A lysine on one of the target's helices sits at the heart of this site, with acidic residues around it and a strand and a loop close by. The target is V-type ATP synthase subunit F from a Patescibacteria bacterium, and the binder is an antibody Fv. Every structure and outcome here comes from computation, not from experiment.

Target sequence: MKTYHIAILGSKDAILGFKAIGVKPVSVTSKTEMLEKLEKLCDSGEYAVLLITEDFFAQGKDEVFELSKRPLPAIIPIPSHRGSEGLGQEKIKRIVEQAVGSDILDK

Starting design: VH: EVQLVESGGGLVQPKGSLKLSCATSGFTFSDYAMHWVRQAPGKDLEWVARIRSKAKSYATYYAASVKDRITISRDDSQSMLYLEMNSLRSEDTAMYYCVRAGSPDDGGILAFWGQGTTLTVSS VL: EIQMTQTTSSLSASLGDRVTISCRASQDVLIFLNWYQQQPDGAVKLLIYYSKNLASGVPSRFSGSGSGTDYSLTITNLEQEDIATYFCQQDFNIPLTFGGGTKLEIK

Predicted structure:
Amino acid sequence: MKTYHIAILGSKDAILGFKAIGVKPVSVTSKTEMLEKLEKLCDSGEYAVLLITEDFFAQGKDEVFELSKRPLPAIIPIPSHRGSEGLGQEKIKRIVEQAVGSDILDK
Amino acid sequence: EVQLVESGGGLVQPKGSLKLSCATSGFTFSDYAMHWVRQAPGKDLEWVARIRSKAKSYATYYAASVKDRITISRDDSQSMLYLEMNSLRSEDTAMYYCVRAGSPDDGGILAFWGQGTTLTVSS
Amino acid sequence: EIQMTQTTSSLSASLGDRVTISCRASQDVLIFLNWYQQQPDGAVKLLIYYSKNLASGVPSRFSGSGSGTDYSLTITNLEQEDIATYFCQQDFNIPLTFGGGTKLEIK
């Protein structure tokens, strides 16, 4: 049985709170770093869903579209926040569920 | 069969220069990232530099310890990888390995290693 | 940059034994941890990539596990040819970094 993971790419401030609900934060500081990390995560075969904050998604839209042609992972933009540190777990969970259209975090 | 053959090592004096070469065969060279990795006698492996494939615009990356003294380059038409080293120091004494990445455009798995060539910087 | 630590610098074991070599990253490298075998003559080959995937031509008595910061390489049914130094290496971030190695000797 294959177990998949979920990760989120974005600035450190925007993504750190997602760790609390089982989403692996991947901090990036530039379009180049975001695309390199995104490609690496896609190539690994270990992720079902990759979330990207909208500011980085917009910067790499064409390249992200090309990677999205793969059957996995699903690559999904998430609204940017200036700091996820103050968000409660329930609010973060709802943001993810709304973006992916299911309760993928329940186990 | 993938083959990587390093050459150009030898004895050099401090502040000298040297250019290492790696002749490759058995794969489509232009599709792969290439690396140099070194190992000083009795020490750990140390990654030195990477040059990405043609598809990644030959982007280069260097370890901080060698930045500004070392240039990685490649010649896809001859299937050759190079490492040009200037201002050599005693701590540059090592076995230098030519390494190919694991799959096309992959930049991080060090899948195939040459036998290495030794650089000795005299004291 | 990410530091990789192999706290055991040498191991002695008997033919047929099972040994486990540990590696710790100074920060989360997700699953992007590779293992290499270096023979006494200096020849290096890839054993395991992305924590658990066996490289082509590597005997199935080698296996890897781990995620996050803690990883291990396991060798079962130790053979004479397994006399070597084993290195872990992360490829999550540039610069790529190696552990200090674990030298395996047969009694």
């Amino acid at each position: 049985m294959k177990t998949y993971h979920i990760a989120i790419l974005g600035s450190k401030d925007a993504i750190l709170g997602f760790k609390a609900i089982g989403v692996k934060p991947v901090s990036v500081t530039s379009k180049t770093e975001m695309l390199e990390k995104l490609e690496k995560l896609c190539d690994s075969g270990e992720y079902a869903v990759l979330l990207i904050t909208e500011d980085f998604f917009a910067q790499g839209k064409d390249e992200v579209f090309e990677l999205s042609k793969r059957p996995l992972p699903a690559i999904i933009p998430i609204p940017s926040h200036r700091g996820s540190e103050g968000l409660g777990q329930e609010k973060i969970k709802r943001i993810v569920e709304q973006a992916v259209g299911s309760d993928i975090l329940d186990k | 069969e993938v083959q990587l053959v390093e050459s150009g090592g030898g004895l050099v004096q401090p502040k000298g220069s040297l250019k290492l070469s790696c002749a490759t065969s058995g794969f489509t060279f232009s599709d792969y990232a290439m690396h140099w990795v070194r190992q000083a006698p009795g020490k750990d492996l140390e990654w030195v530099a990477r040059i990405r494939s043609k598809a990644k615009s030959y982007a280069t990356y260097y370890a901080a310890s060698v930045k500004d003294r070392i240039t990685i380059s490649r010649d896809d038409s001859q299937s050759m990888l190079y490492l040009e080293m200037n201002s050599l120091r005693s701590e540059d004494t090592a076995m230098y390995y030519c390494v190919r990445a694991g799959s096309p455009d992959d930049g991080g798995i060090l899948a195939f290693w040459g036998q290495g060539t030794t650089l000795t910087v005299s004291s | 940059e990410i530091q990789m630590t192999q706290t055991t610098s040498s191991l002695s074991a008997s033919l047929g034994d099972r040994v486990t070599i540990s590696c710790r990253a100074s920060q989360d490298v997700l699953i992007f941890l590779n293992w290499y075998q270096q023979q006494p003559d200096g020849a290096v080959k890839l054993l395991i990539y992305y924590s658990k995937n066996l490289a082509s031509g590597v005997p199935s008595r080698f296996s890897g596990s781990g995620s996050g910061t803690d990883y291990s390489l396991t060798i079962t049914n130790l053979e004479q040819e397994d006399i070597a130094t084993y290195f872990c290496q992360q490829d999550f971030n540039i610069p790529l970094t190696f552990g200090g190695g674990t030298k395996l000797e047969i009694k």

Numbering is sequential along each chain, and binder residues are marked heavy or light. That lysine is the target's Lys40, which begins in a salt bridge with light Asp91. Heavy Arg50 and heavy Lys56 pair with the target's Glu36 and Glu39, and light Lys52 with its Glu46. This is our first working design, and each trial is compared with the working design of the moment.

## Trial 1

Light Ile31Trp/Phe32Ile/Tyr50Arg is expected to hurt. The original side chains lie against the target's Glu46, its Lys40, Leu41 and Ser44, and its Ser44, respectively. The variant cannot be placed reliably, so we cannot say which contact matters most.

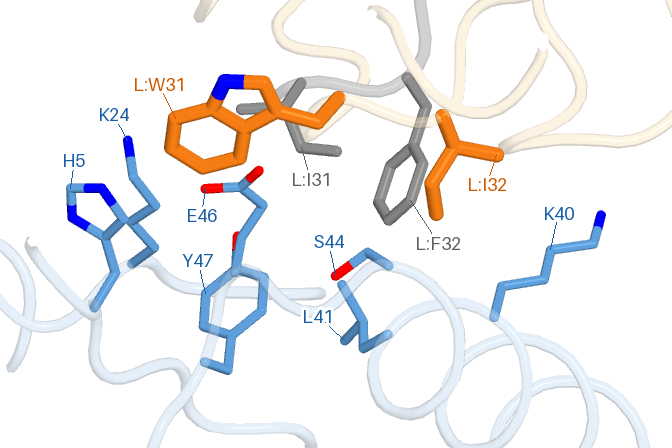
Light Ile31Trp/Phe32Ile near target Lys40, Leu41, Ser44 and Glu46, with old side chains gray, new ones orange and target residues blue. Throughout, dashed lines are the polar contacts of just the one model drawn; the text counts only contacts that most of the models share.

## Trial 2

Heavy Asp105Asn with light Leu30His is computed to be favorable, and we keep both. Heavy position 105 only grazes target Glu39, before and after. In CDR-L1, leucine rests against target Lys24, whereas histidine hydrogen-bonds to the backbone of Pro25. Heavy Arg52 also gains a salt bridge to target Glu36. The polar ring plausibly suits the exposed strand, though its effect is not isolated.

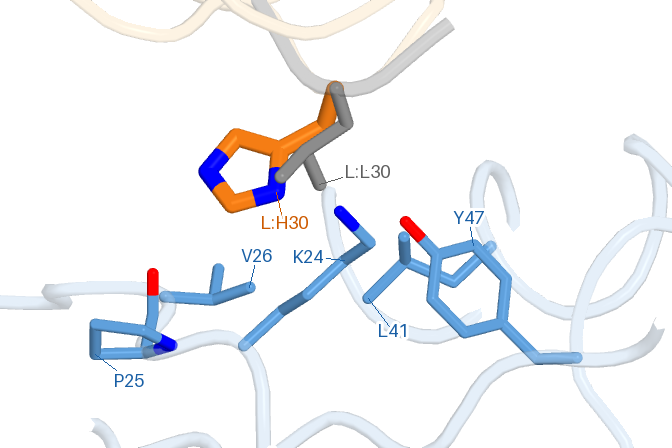
Light Leu30His beside target Lys24, Pro25 and Val26.

## Trial 3

Light Phe32Tyr/Phe92Leu/Asn93Gln is expected to hurt badly. In the working design, light Phe32 covers the target helix, light Phe92 touches target Val26 and Lys37, and light Asn93 hydrogen-bonds to Lys37. Each swap looks conservative, yet together they leave no dependable pose.

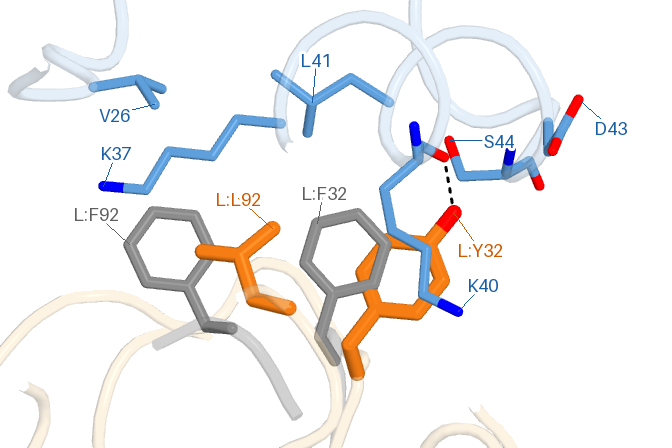
Light Phe32Tyr/Phe92Leu with target Val26, Lys37, Lys40 and Leu41.

## Trial 4

Heavy Lys56Asp/Asp106Asn with light Phe92Leu/Asn93Ser comes out as strongly unfavorable. The new contacts are uncertain, but an acid replaces the partner of target Glu39, which may cause repulsion. Both light mutations alter neighbors of target Lys37, while heavy Asp106 only brushes Lys40.

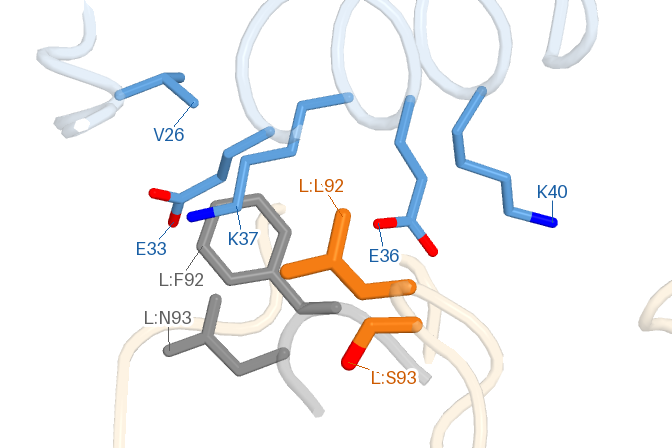
Light Phe92Leu/Asn93Ser near target Val26, Glu36 and Lys37.

## Trial 5

For light Phe32Asn/Tyr50Trp/Phe92Val, the computed effect is very unfavorable. Smaller side chains replace both rings over the target's Val26, Lys37, Lys40 and Leu41, and a larger ring replaces the one at its Ser44. Lost nonpolar surface may contribute, but the model settles on no arrangement.

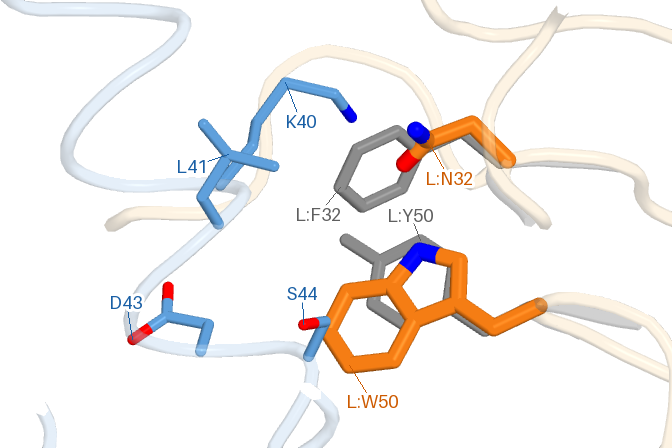
Light Tyr50Trp/Phe32Asn, laid onto the earlier pose, near target Lys40, Asp43 and Ser44.

## Trial 6

Heavy Arg52Leu with light Phe32Leu/Phe92Met/Asn93Gln is also expected to hurt greatly. Leucine cannot keep heavy Arg52's salt bridge to target Glu36. Light positions 32 and 92 stay hydrophobic but lose their flat rings, and light 93 grows longer beside target Lys37. Without a trustworthy pose, the cause stays open.

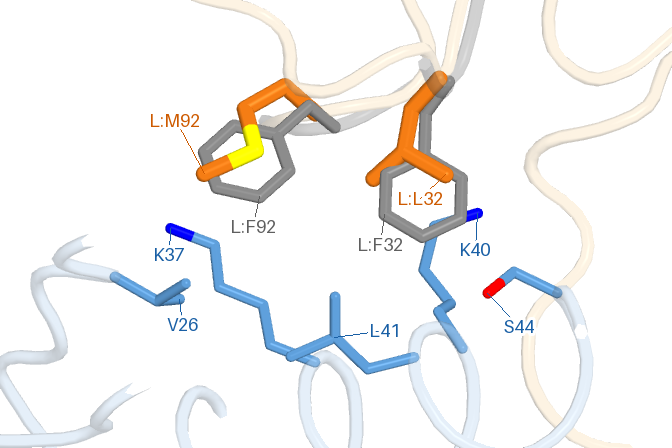
Light Phe92Met/Phe32Leu, laid onto the earlier pose, near target Val26, Lys37, Lys40 and Leu41.

## Trial 7

Heavy Asn105Asp with light Asn93Leu/Ile94Leu is computed to be highly unfavorable, and its placement is unresolved. Heavy Asn105 only skims target Glu39, and light Ile94 has no lasting contact. Suspicion therefore falls on light 93, where leucine's side chain cannot hydrogen-bond to target Lys37.

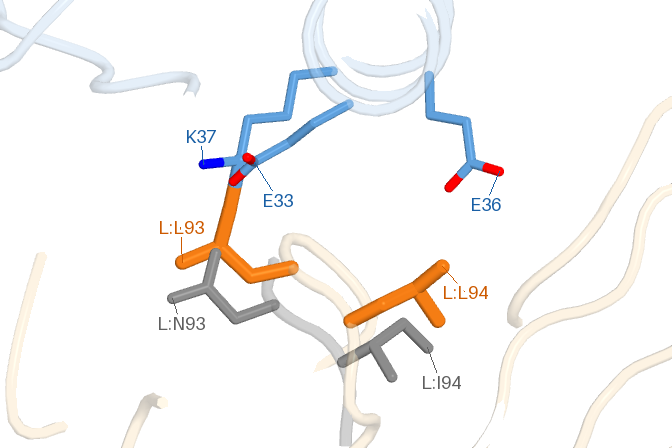
Light Asn93Leu/Ile94Leu near target Glu33, Glu36 and Lys37.

## Trial 8

On its own, light Phe32Tyr is expected to help, and it joins the working design. The ring stays against target Lys40 and Ser44 and now hydrogen-bonds to their backbone, presumably through its hydroxyl. Light Phe92 takes over contact with target Leu41 and reaches Lys40, while light Lys52 loses its bridge to Glu46. So this tyrosine alone cannot explain trial 3.

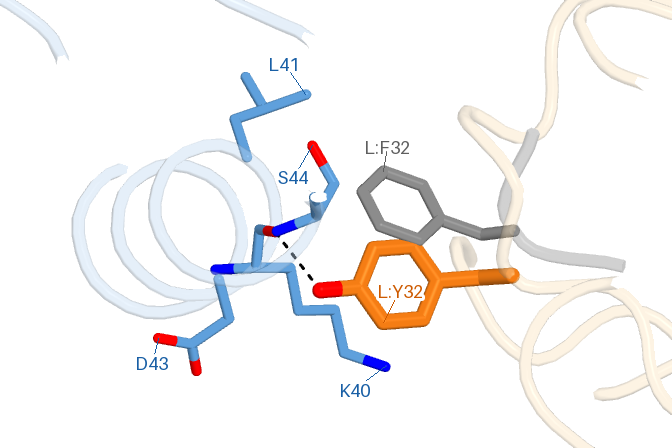
Light Phe32Tyr against target Lys40, Leu41 and Ser44.

## Trial 9

Heavy Asp106Val is computed to be unfavorable. Neither side chain makes steady contact with the target, but light Asp91 loses its salt bridge to target Lys40. The cost seems to be indirect, perhaps through the shape of CDR-H3.

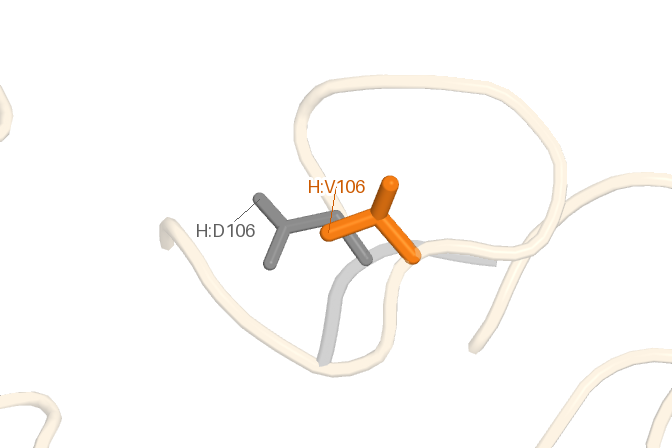
Heavy Asp106Val, with no target residue close enough to be drawn.

## Trial 10

We expect light Asp28Thr/Tyr32Arg/Phe92Tyr to hurt a great deal. Threonine cannot keep light Asp28's salt bridge to target Lys24, arginine brings positive charge near Lys40, and tyrosine adds a hydroxyl near Val26 and Leu41. Any of these might matter, since no reliable pose emerges.

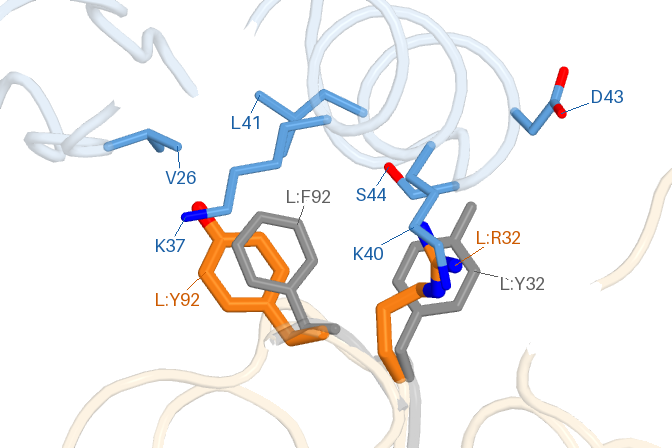
Light Phe92Tyr/Tyr32Arg, laid onto the earlier pose, near target Val26, Lys40, Leu41 and Ser44.

## Trial 11

Heavy Arg52Asn with light His30Leu/Tyr32Phe is computed to be markedly unfavorable. It removes the groups that bond to the target's Glu36, to its Tyr47 (now the partner of light His30), and to its Lys40 and Ser44 backbone. Losing them together may be why the model cannot place the variant.

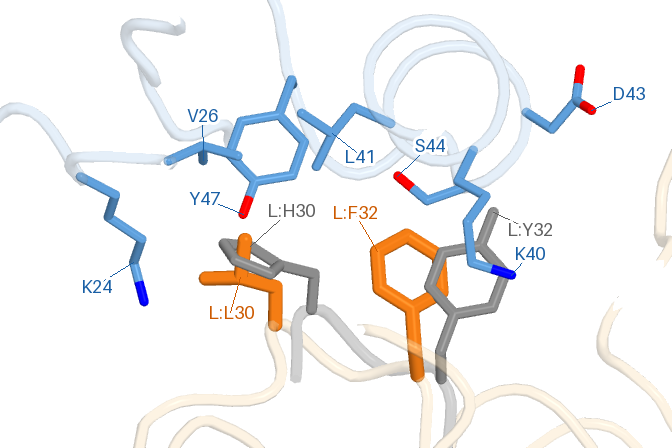
Light Tyr32Phe/His30Leu near target Lys40, Leu41, Ser44 and Tyr47.

## Trial 12

Light Tyr32Phe/Phe92Leu is expected to hurt. Phenylalanine at light 32 regains target Leu41 but gives up the backbone hydrogen bonds. Leucine at light 92 keeps only target Lys37, letting go of Val26, Lys40 and Leu41. Light His30 moves back toward the target strand, apparently without making up the difference.

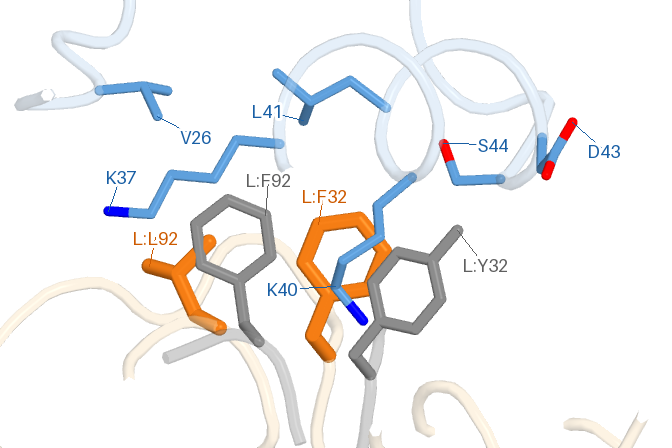
Light Tyr32Phe/Phe92Leu with target Val26, Lys37, Lys40 and Leu41.

## Trial 13

Heavy Asp106Val with light Tyr32Phe/Asn53Lys is computed to be favorable, and all are carried forward. Light Asn53 has no steady contact, but lysine forms a salt bridge with target Glu46 and a hydrogen bond to the Ser44 backbone, despite approaching target Lys2. The pose shifts. Heavy Val106 now touches target Asp43, and light Phe32 trades its hydrogen bonds for contact with Leu41.

Heavy Ser103 and light Tyr50 also hydrogen-bond to target Asp43, while light Asp28 and His30 release target Lys24 and Tyr47. The valine alone was unfavorable, and the phenylalanine undoes an earlier gain, so the lysine is the likeliest driver, although it is never tested alone.

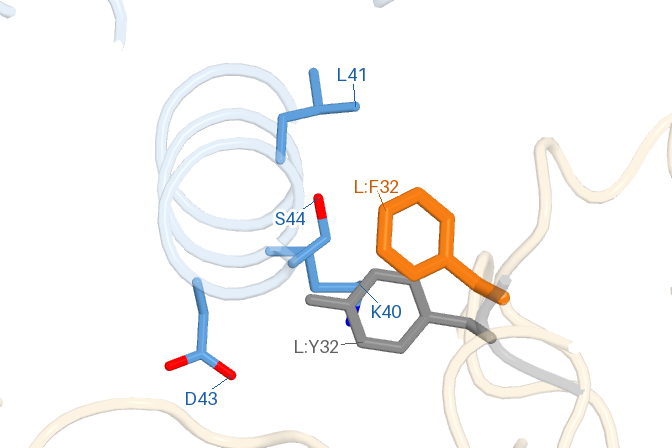
Light Tyr32Phe beside target Lys40, Leu41, Asp43 and Ser44.

## Trial 14

Heavy Val106Met with light Phe92Thr is expected to hurt severely. A longer chain replaces the valine at target Asp43, and a small polar one replaces the ring at Val26 and Lys37. Crowding or lost packing could be responsible, but the new contacts are unknown.

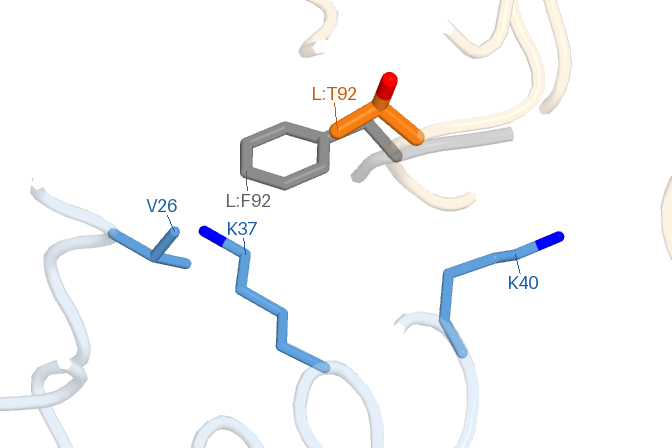
Light Phe92Thr near target Val26, Lys37 and Lys40.

## Trial 15

Heavy Arg52Asn/Ser103Lys with light Ile31Val/Phe92Leu is expected to help, giving a new working design. At heavy 103, a hydrogen bond to target Asp43 becomes salt bridges to Glu39 and Asp43, though the lysine nears target Arg70. This may compensate for heavy Asn52 giving up target Glu36 and Glu39, and for heavy Lys56 losing Glu39.

Light Val31 touches target Ser44 and Tyr47 as well as Glu46. Light Leu92 leaves target Val26 but stays against Lys37, adding a hydrogen bond that involves backbone. Heavy Val106 moves from target Asp43 to Glu39 and Lys40. We cannot divide the credit from this trial.

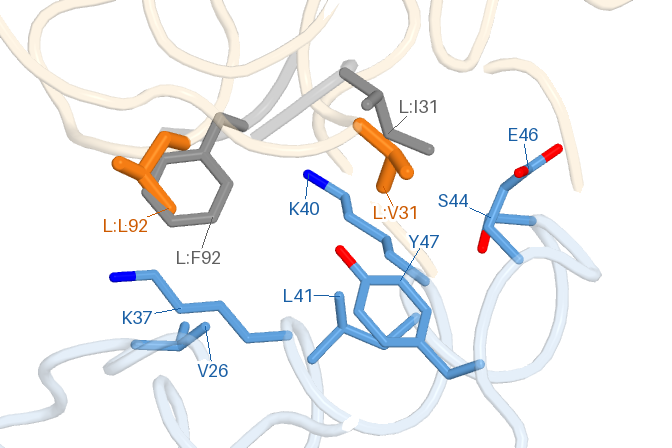
Light Ile31Val/Phe92Leu with target Val26, Lys37, Ser44, Glu46 and Tyr47.

## Trial 16

Light Tyr50Ile/Lys52Glu/Lys53Arg is computed to be strongly unfavorable. Arginine preserves lysine's hydrogen bonds to the backbone of target Asp43 and Ser44, so the other mutations look more suspect. Isoleucine reaches only target Ser44, where tyrosine also covers Lys40 and Asp43. Glutamate turns a salt bridge with target Glu46 into a like-charge encounter. Heavy Lys103 loses target Glu39 too.

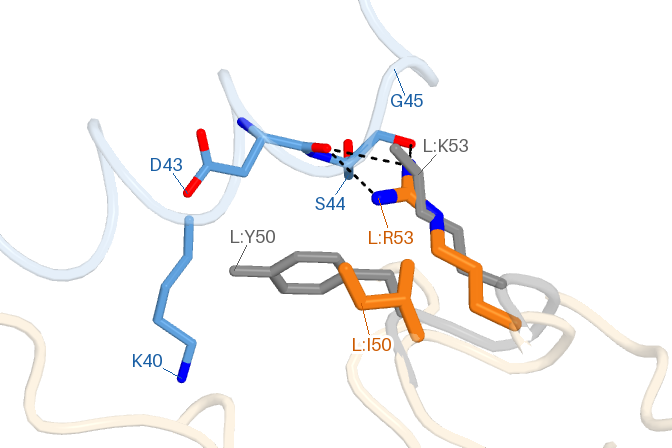
Light Lys53Arg/Tyr50Ile near target Lys40, Asp43 and Ser44.

## Trial 17

With light His30Gln/Phe32Gln/Lys52Tyr/Lys53Ser, the expectation is that the mutations hurt substantially. They remove rings lying against the target's Val26 and its helix, along with the lysines that engage its Glu46 and its Asp43 and Ser44 backbone. No dependable pose remains to separate these effects.

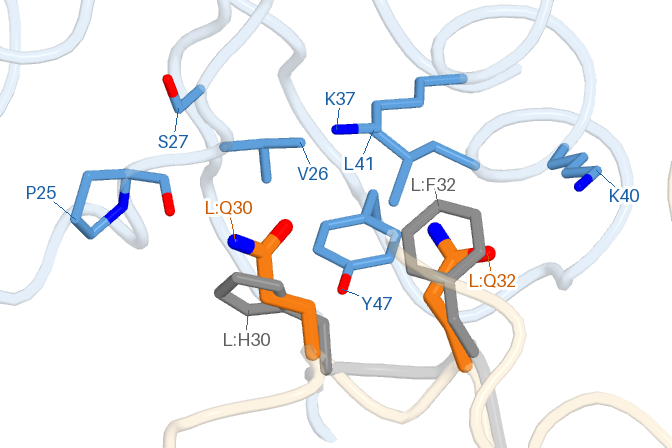
Light His30Gln/Phe32Gln, laid onto the earlier pose, near target Pro25, Val26, Lys40 and Leu41.

## Trial 18

The reversion light Leu92Phe is computed to be unfavorable. The ring regains target Val26 but loses the hydrogen bond to Lys37. Heavy Lys103 also drops target Glu39, and light Val31 drops Ser44 and Tyr47. Leucine appeared in several unfavorable combinations earlier, yet here it is preferred, perhaps because it lets the present interface seat better.

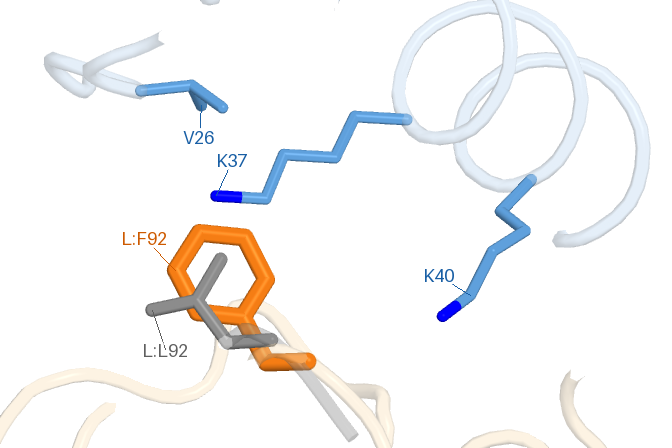
Light Leu92Phe beside target Val26, Lys37 and Lys40.

## What the target asks for

The best design overall comes from trial 15. It carries heavy Arg52Asn/Ser103Lys/Asp105Asn/Asp106Val and light Leu30His/Ile31Val/Asn53Lys/Phe92Leu. It is predicted to be far better than the start, and its interface is modelled with confidence.

Final design: VH: EVQLVESGGGLVQPKGSLKLSCATSGFTFSDYAMHWVRQAPGKDLEWVARINSKAKSYATYYAASVKDRITISRDDSQSMLYLEMNSLRSEDTAMYYCVRAGKPNVGGILAFWGQGTTLTVSS VL: EIQMTQTTSSLSASLGDRVTISCRASQDVHVFLNWYQQQPDGAVKLLIYYSKKLASGVPSRFSGSGSGTDYSLTITNLEQEDIATYFCQQDLNIPLTFGGGTKLEIK

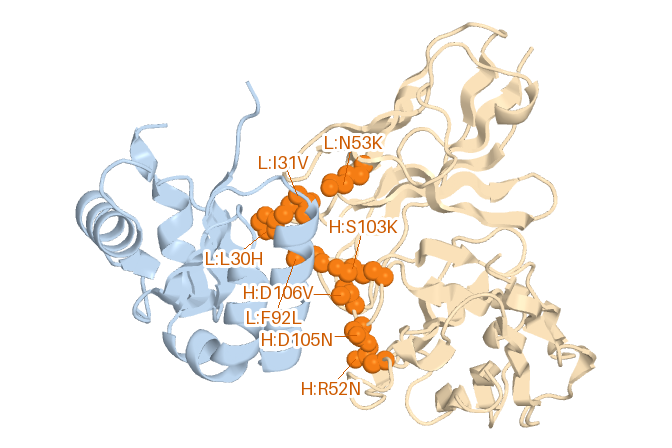
The final complex, with the target pale blue, the binder pale orange and side chains that differ from the start as orange spheres.

The predictions favor positive charges facing the target's acids: heavy Arg50 at Glu36, heavy Lys103 at Glu39 and Asp43, and light Lys52 at Glu46. The target's Lys40 takes an acid, light Asp91, with aromatic rings alongside at light 32 and 50. Light Lys53 and His30 supply hydrogen bonds to the target backbone, and light Asn93 supplies one to its Lys37. In the final pose, compact hydrophobic side chains suit light 31, light 92 and heavy 106.

The predictions argue against acids facing the target's Glu39 or Glu46, against removing the ring at light 32 or 50, and against replacing light Asn93, although all of that evidence comes from combined mutations. They also favor judging each mutation in context, since heavy Val106 is unfavorable alone and still belongs to the best design.